The surface covered by the binder ran along an extended, proline-rich stretch of the target and onto a neighboring patch of strands and loops, where nonpolar side chains lay beside exposed backbone. The target was a helix-turn-helix transcriptional regulator from Xanthobacter, and the binder was a 72-residue miniprotein. Every structure and outcome described here was computed, and none was measured.

Target sequence: MDAVRQLIIDRVNELGTDLKAASLAMGRNHAYLQQFISRGVPVELKERDRIALATFLRVEEGRLRPQQAERLNAEPQRSPKPERPKADVSYPMDVNWPTRKVPVYGQAAGGADDDGRFILNGNKVADVLILPGLEDVKDAYAVYVYGTSMVPAFKPGATVYVDPSRPIVAGDDVVVQVKMDEHEPPYGFVKEFVARRGGKLVLLQHNPPEGQDKTLTFPLDRVVAVHKVVGNVPR

Starting binder sequence: SIEEELRKYEMILKNGKLKAKPIKLPDGRTLEPFKRKFYDEETKKTILQLGIALYDGDEYVDQKIFFNVYLN

This is the structural model for those sequences.
Amino acid sequence: MDAVRQLIIDRVNELGTDLKAASLAMGRNHAYLQQFISRGVPVELKERDRIALATFLRVEEGRLRPQQAERLNAEPQRSPKPERPKADVSYPMDVNWPTRKVPVYGQAAGGADDDGRFILNGNKVADVLILPGLEDVKDAYAVYVYGTSMVPAFKPGATVYVDPSRPIVAGDDVVVQVKMDEHEPPYGFVKEFVARRGGKLVLLQHNPPEGQDKTLTFPLDRVVAVHKVVGNVPR
Amino acid sequence: SIEEELRKYEMILKNGKLKAKPIKLPDGRTLEPFKRKFYDEETKKTILQLGIALYDGDEYVDQKIFFNVYLN
């Protein structure tokens, strides 16, 4: 019996419930998980089913994916209910916070859009201290994170720090400025960079608004800037 | 309150060197400052992180992250 099936059995037993209740919580017939476990049908749970089941079992969804479960169980992880952080405690603590401030750009868009867009037209809305380790970033600036499209990486109200001159590779988080329509202000977005291909900027949003794809694209001729996120202050 | 102690700690940190000691709260819990550098295999980034953790005895309860900086 593989790790996913064993986890399901263990968790229903630990919770004092059963496979019938878990199957019904997934929106499936009451025998669904028993057939998954005993007959191997389906071979793998679909994403929607894994999410519902993980919520019911109170486990991280990745533990219900065959290869991901093995990795999560075998490799050091960024903390599920974390281990006590190992403190690099020096007395005094070896952190000297810089006094330099950088501008925060961007303001709420004020529309019904929930894709995390903000107005990014050069207006400064605040100053924040630069972070330790970023002292040498000449043109550093910050933006606030709007919306939930990048949860869990960035929650709304987080501050991200940006280096406009640093090279960008696939997997980097970026601030993107786009001019979609000459009659609208330029908009900013915080997303993950994937590629420039087919005349388009290809981005990834980790928690897309309902009905949207994780993949987001803009025509390159509408893209004003793509700048690398180099740090953040979480909310 | 925990929030008041965290604010005081953050202000001290931003104003200069800080001797990082566990902070005892009136209710017996402790706040323990931490700094770590770690490699995140999922993103392939090395992250410098500063924060403070809340413990109830030996039990980790929660944390606040003051910042993350990406070293690559």
């Amino acid at each position: 019996m593989d790790a996913v099936r064993q986890l399901i059995i263990d968790r229903v037993n630990e919770l004092g419930t059963d496979l019938k209740a878990a199957s019904l919580a997934m929106g499936r017939n009451h025998a669904y998980l028993q057939q998954f476990i005993s007959r191997g049908v389906p071979v793998e749970l679909k994403e929607r089913d894994r999410i519902a089941l993980a919520t019911f079992l109170r486990v991280e969804e990745g533990r219900l994916r065959p290869q991901q479960a093995e990795r999560l169980n075998a490799e050091p992880q960024r903390s599920p209910k974390p281990e006590r952080p190992k403190a690099d405690v020096s007395y005094p603590m070896d952190v000297n916070w810089p006094t330099r401030k950088v501008p925060v750009y961007g303001q709420a868009a004020g529309g019904a859009d929930d894709d995390g867009r903000f107005i990014l037209n050069g207006n400064k809305v605040a100053d924040v201290l630069i972070l330790p380790g970023l002292e040498d970033v000449k043109d550093a600036y910050a933006v606030y994170v709007y919306g939930t499209s990048m949860v869990p990486a960035f929650k709304p109200g987080a501050t991200v720090y940006v280096d406009p001159s640093r090279p960008i590779v696939a997997g980097d988080d970026v601030v993107v400025q786009v001019k979609m329509d000459e009659h609208e202000p330029p908009y900013g977005f915080v997303k993950e960079f994937v590629a420039r291909r087919g005349g388009k900027l290809v981005l990834l949003q980790h928690n897309p608004p309902e009905g949207q794809d994780k993949t987001l694209t803009f025509p390159l001729d509408r893209v004003v800037a793509v700048h690398k996120v180099v740090g953040n202050v979480p909310r | 309150s925990i929030e008041e102690e965290l604010r005081k700690y953050e202000m001290i940190l931003k104003n200069g060197k800080l001797k990082a000691k566990p902070i005892k709260l009136p209710d017996g819990r402790t706040l323990e400052p931490f700094k770590r550098k770690f490699y995140d295999e999922e993103t392939k980034k090395t992250i410098l992180q500063l924060g403070i953790a809340l413990y109830d005895g030996d039990e980790y309860v929660d944390q606040k992250i003051f910042f993350n900086v990406y070293l690559n």

In the starting model, the binder's sixth strand paired with the target's backbone at Val230 and Asn232, while its first two strands lay over the target segment from Tyr91 to Trp97. Each round introduced mutations into the running best, initially this design.

Round 1 put glutamate in place of Ile12 and phenylalanine in place of Tyr70, and the calculation favored the pair. Position 12, on the first strand, had no lasting contact with the target in either form. On the sixth strand, Phe70 gave up tyrosine's hydrogen bond to target Asn232 but still lay against Val229, Val230 and Gly231 and kept the backbone pairing. The hydroxyl thus seemed dispensable on this largely nonpolar patch, although neither mutation could be credited alone. Both were carried forward.

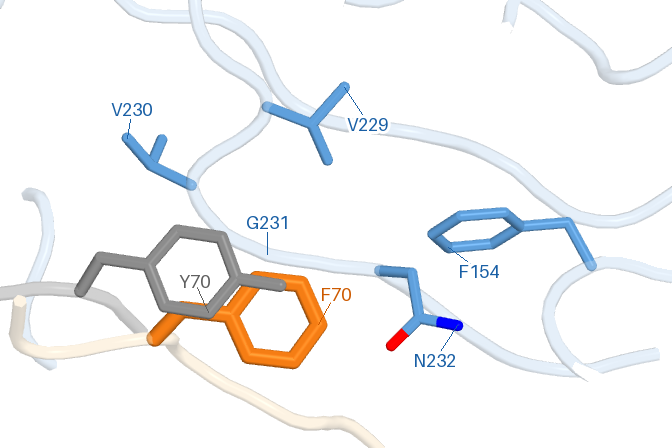
Phenylalanine (orange) in place of Tyr70 (gray), with target residues including Val229, Val230 and Asn232 in blue. Throughout, dashed lines are the polar contacts of just the one model drawn; the text follows the consensus of the predictions, so the two can differ.

Leucine in place of Phe38, with aspartate in place of Asn68, was disfavored in round 2. Phe38 had only grazed target residues Lys86 to Asp88, and leucine made no consistent contact. Asp68 kept the backbone pairing with target Asn232 but lost asparagine's additional hydrogen bond to it, perhaps because a carboxylate cannot donate one as an amide can. Either loss could have mattered, and neither mutation was kept.

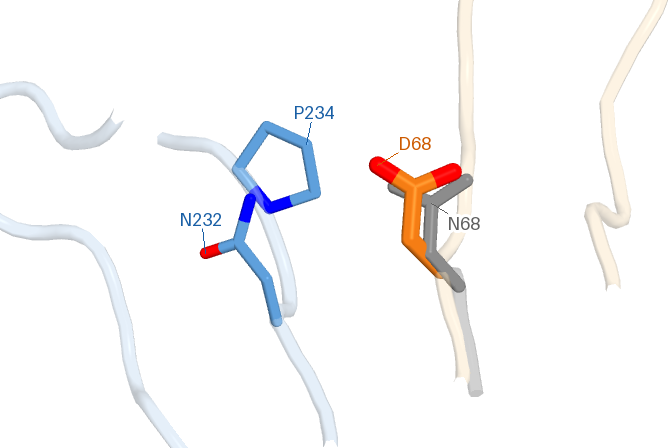
Aspartate in place of Asn68, beside target Asn232 and Pro234.

In round 3, aspartate in place of Glu32 made little difference to the calculation. This fourth-strand glutamate had no steady partner in the model of the running best, and the shorter acid merely brushed target Tyr91. The running best stayed as it was.

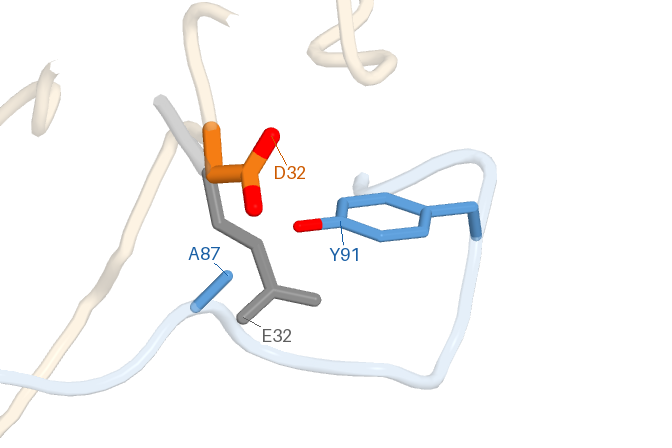
Aspartate in place of Glu32, with target Ala87 and Tyr91.

Round 4 combined glutamate in place of Leu18 with asparagine in place of Phe70, and was disfavored. Leu18, on the second strand, had rested against target Met93, whereas glutamate found no partner. Asn70 still paired with and touched target Val230, and its backbone bonded to Arg166, but it no longer covered Val229 or Gly231. Both mutations put polar groups where nonpolar contact had been, a plausible source of the decline, and both were dropped.

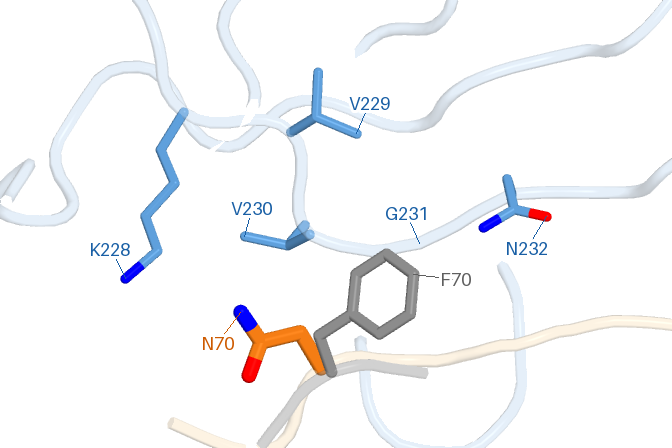
Asparagine in place of Phe70, along the target strand from Lys228 to Asn232.

Glutamate in place of Asn68 and lysine in place of Phe70 came in round 5, and the calculation strongly disfavored them. The backbone pairing survived, but Glu68 lacked the extra hydrogen bond to target Asn232. Lys70 traded the ring's nonpolar contacts for a salt bridge with target Asp173 and a backbone hydrogen bond to Arg166, and the binder moved on the surface. The new charge pair apparently could not repay the losses, and the variant was set aside.

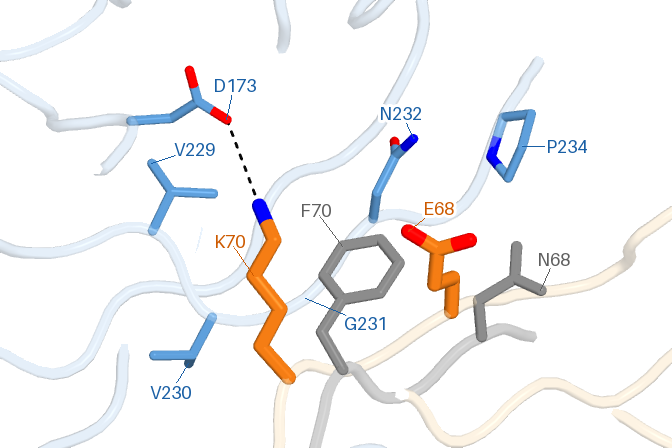
Lysine in place of Phe70 and glutamate in place of Asn68, near target Asp173, Val230 and Asn232.

With leucine in place of Ile65, round 6 came out about level with the running best. Either isomer lay against target Pro234, suggesting that this sixth-strand site was indifferent to where the side chain branched. A salt bridge from binder Lys45 to target Asp173 disappeared without evident cost. Isoleucine was retained.

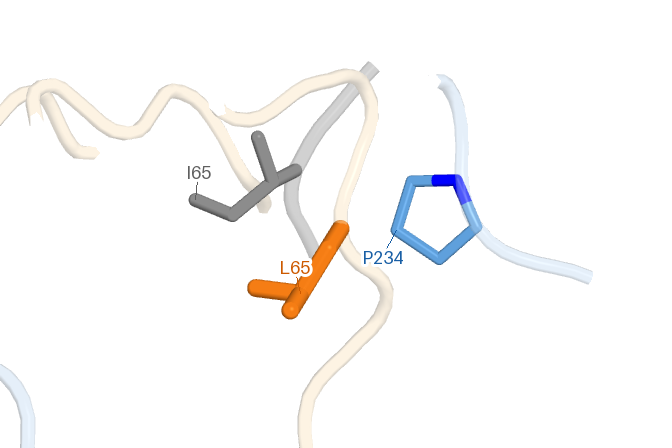
Leucine in place of Ile65, next to target Pro234.

Round 7, threonine in place of Val69, was favored by the calculation. Valine had touched target Leu131 and Leu134. Threonine, similar in shape but bearing a hydroxyl, lay against Gly133 and Leu134 in the same target loop and hydrogen-bonded to the backbone of Pro132. Satisfying a backbone group while keeping nonpolar contact probably explained the gain. The binder also resettled, bringing its Leu48 against target Pro132 and its Gln49 into a hydrogen bond with target Ser79. Thr69 joined the running best.

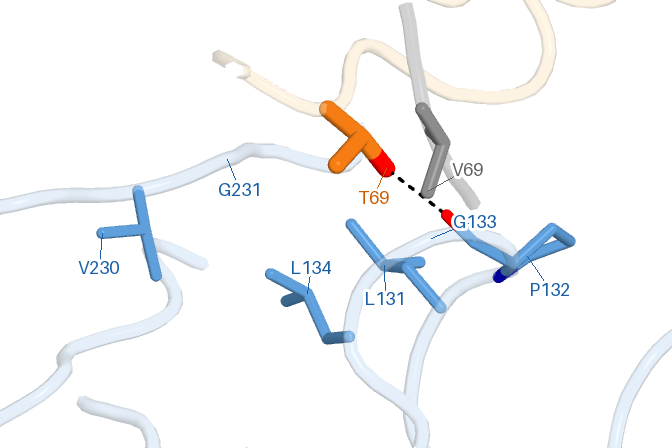
Threonine in place of Val69, beside the target loop from Leu131 to Leu134.

Lysine in place of Glu3 was neither favored nor disfavored in round 8. Glutamate, on the binder's helix, had only skimmed target Arg71, and lysine held no contact, so the charge here seemed to matter little. The mutation was not adopted.

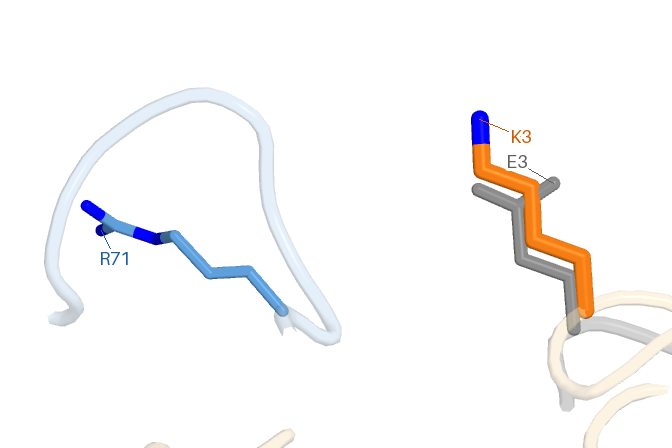
Lysine in place of Glu3, with target Arg71.

Round 9 brought aspartate in place of Glu32 together with tryptophan in place of Tyr55, a pair the calculation strongly disfavored. In the running best, both original residues now engaged target Arg84, Glu32 through a salt bridge and Tyr55 by lying against it. The variant could not be placed reliably on the target, so its contacts were unknown. A shorter acid and a bulkier ring may have spoiled the arginine's surroundings. Both were discarded.

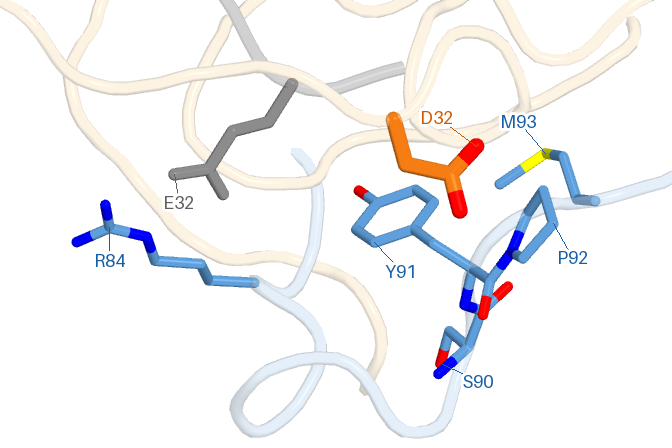
Aspartate in place of Glu32, with the variant laid onto the earlier design's pose near target Arg84 and Ser90 to Met93.

In round 10, aspartate in place of Glu32 was paired with leucine in place of Lys35, and the result was disfavored. Asp32 lost the salt bridge to target Arg84, presumably for lack of reach. Leu35, also on the fourth strand, exchanged lysine's hydrogen bond to the backbone of target Asp94 for backbone pairing with Tyr91 and contact with Tyr91 and Val95. The binder shifted, and this round alone could not separate the two effects. The running best was unchanged.

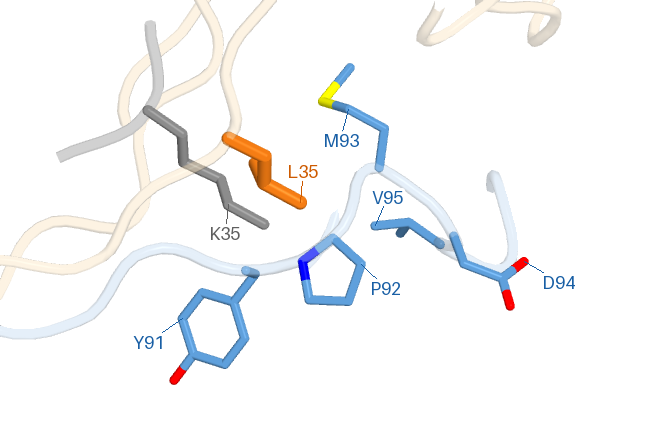
Leucine in place of Lys35, along target residues Tyr91 to Val95.

Tyrosine in place of Lys14 and glutamate in place of Arg36, in round 11, were heavily disfavored. Lys14 had lain against target Trp97 and Leu129, whereas tyrosine met target Arg58 instead. Arg36 had hydrogen-bonded to target Ser79 and the backbone of Pro80. Glutamate stayed against target Pro82 but bonded to the backbone of Glu83. Losing a long hydrogen-bond donor beside this proline-rich stretch may have hurt, though the blame could not be divided. Neither mutation went forward.

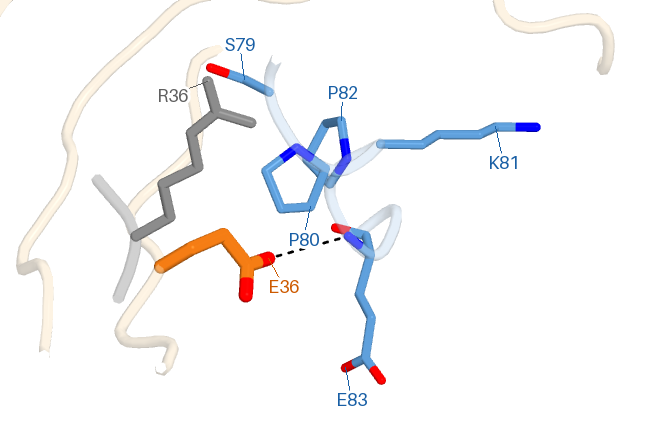
Glutamate in place of Arg36, beside target residues Ser79 to Glu83.

Round 12 tested leucine in place of Lys35 by itself, and the calculation favored it. The hydrogen bond to target Asp94 gave way to contact with Val95, a natural partner for an aliphatic side chain. Elsewhere, binder Lys14 left target Trp97 and Leu129, while Ile2 and Leu6 of the binder's helix closed onto Trp97, with Ile2 also reaching target Val233. This enlarged nonpolar cluster was the likely benefit, and Leu35 was carried forward. By comparison, Asp32 appeared to have been the liability in round 10.

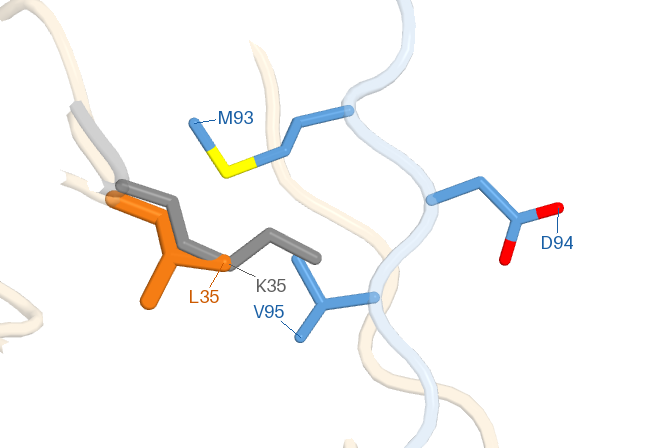
Leucine in place of Lys35, with target Met93, Asp94 and Val95.

Glutamate in place of Asp40 was strongly disfavored in round 13. Aspartate, on the fourth strand, had made only glancing contact with target Arg78, and glutamate made none that persisted, so the local contacts did not explain so large an effect. The binder did move, and its Ile2 and Leu6 came away from target Trp97. Asp40 stayed.

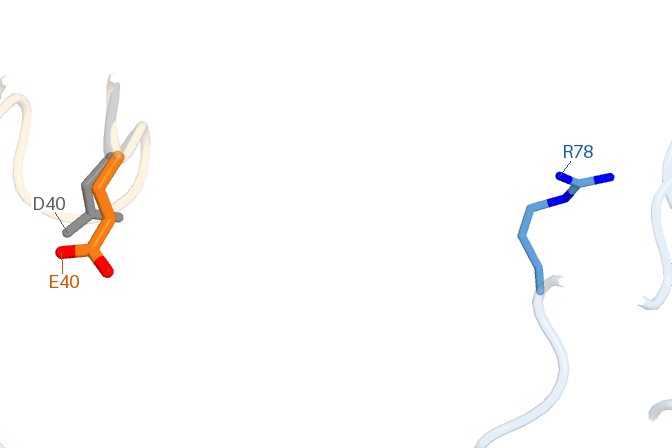
Glutamate in place of Asp40, with target Arg78.

Round 14 placed alanine in place of Leu35, which the calculation disfavored by a wide margin. Alanine touched target Tyr91 instead of Val95, and the repositioned binder lost its helix contacts with target Trp97 and Val233. A new salt bridge from binder Glu59 to target Lys81 did not compensate. A methyl group was probably too small to do leucine's work, and leucine remained.

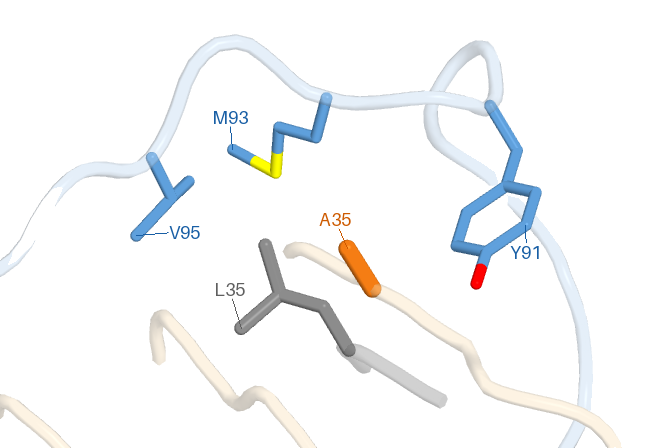
Alanine in place of Leu35, among target Tyr91, Met93 and Val95.

Methionine in place of Leu18, with serine in place of Asn68, was strongly disfavored in round 15. By now Leu18 paired with the backbone of target Val95 and lay against Val95 and Trp97. Methionine touched target Met93 and Trp97 without that pairing, while Ser68 kept only its backbone link to target Asn232. The binder shifted and its helix again left Trp97. Either mutation could have been responsible, and both were dropped.

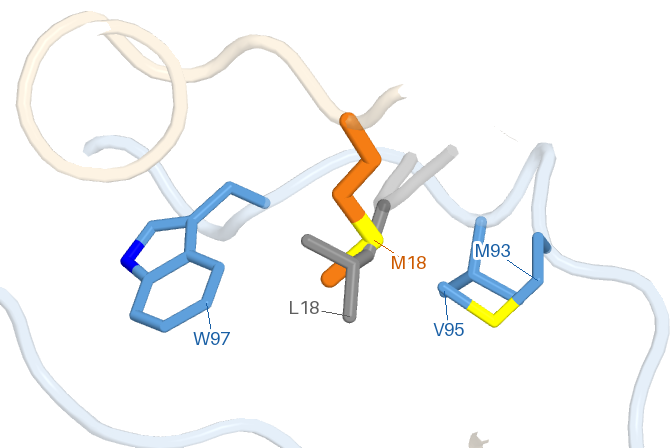
Methionine in place of Leu18, with target Met93, Val95 and Trp97.

In round 16, arginine in place of Lys17 was sharply disfavored. This second-strand lysine had lain along target Asn96 and hydrogen-bonded to it. Arginine kept the charge but held no contact, and the binder moved, losing its helix contacts with target Trp97 and Val233. Positive charge alone was apparently insufficient, and lysine was kept.

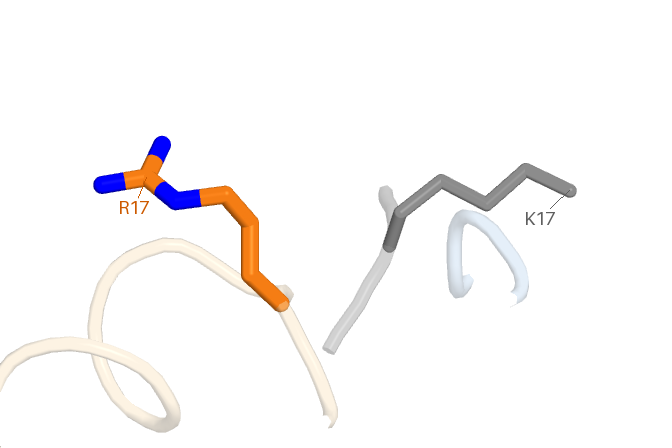
Arginine in place of Lys17, with the old binder laid onto the new pose and no target residue close enough to draw.

Round 17 put glutamate in place of Lys17, and the calculation strongly disfavored it. Contact with target Asn96 vanished, and as the binder shifted, its Leu18 parted from target Val95 and its Lys19 lost a salt bridge to target Asp94. Since both a basic and an acidic replacement fared badly, lysine's particular fit against Asn96 probably helped seat the strand. The mutation was not kept.

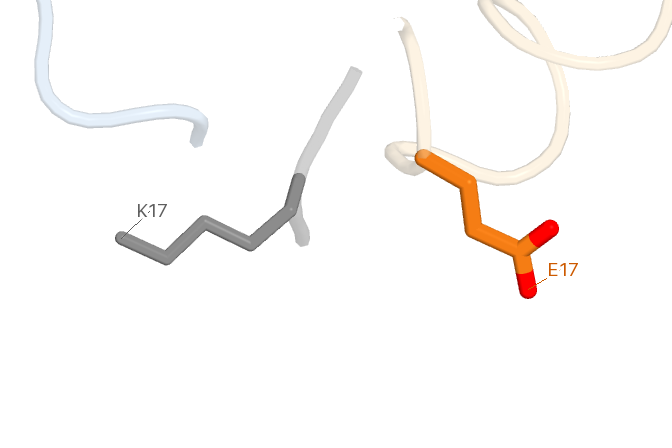
Glutamate in place of Lys17, with the old binder laid onto the new pose and no target residue near enough to show.

The best design overall was that of round 12, which the calculation strongly favored over the start and modelled with a confident interface. It carried glutamate in place of Ile12, leucine in place of Lys35, threonine in place of Val69 and phenylalanine in place of Tyr70.

Final binder sequence: SIEEELRKYEMELKNGKLKAKPIKLPDGRTLEPFLRKFYDEETKKTILQLGIALYDGDEYVDQKIFFNTFLN

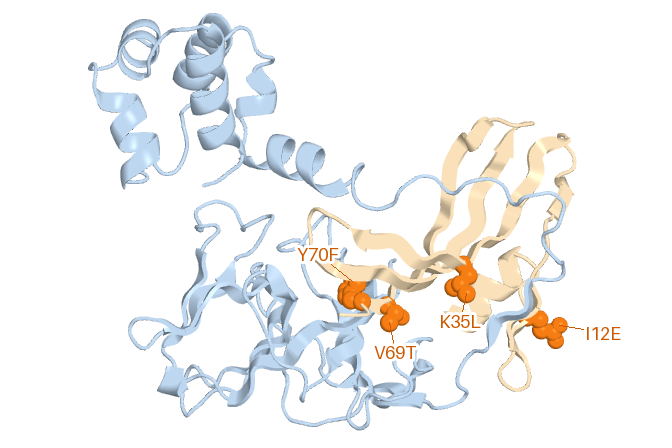
The final complex, with the target in pale blue, the binder in pale orange and the side chains that differ from the start as orange spheres.

Taken together, the predictions favored a binder that paired with the target's backbone in two regions and covered the nonpolar groups alongside. On the binder's sixth strand, they favored an aromatic ring at position 70 over target Val229 to Gly231, threonine at 69 to bond with the backbone of target Pro132, and either isoleucine or leucine at 65. Asparagine at 68 appeared to suit target Asn232, though it was never varied alone. In the other region, they favored leucine at binder position 35 against target Val95, lysine at 17 against target Asn96, and probably leucine at 18, with binder Ile2 and Leu6 covering target Trp97. Along the proline-rich stretch, the favored binder kept Glu32 and Tyr55 beside target Arg84 and offered Arg36 to the target's backbone.

The predictions went against variants with asparagine or lysine at binder position 70, a very small side chain at 35, or a shortened acid at 32 once its salt bridge had formed. New salt bridges did not rescue designs that lost nonpolar contact, and even conservative exchanges at positions 17 and 40 were strongly disfavored, in models where the binder's helix had left target Trp97.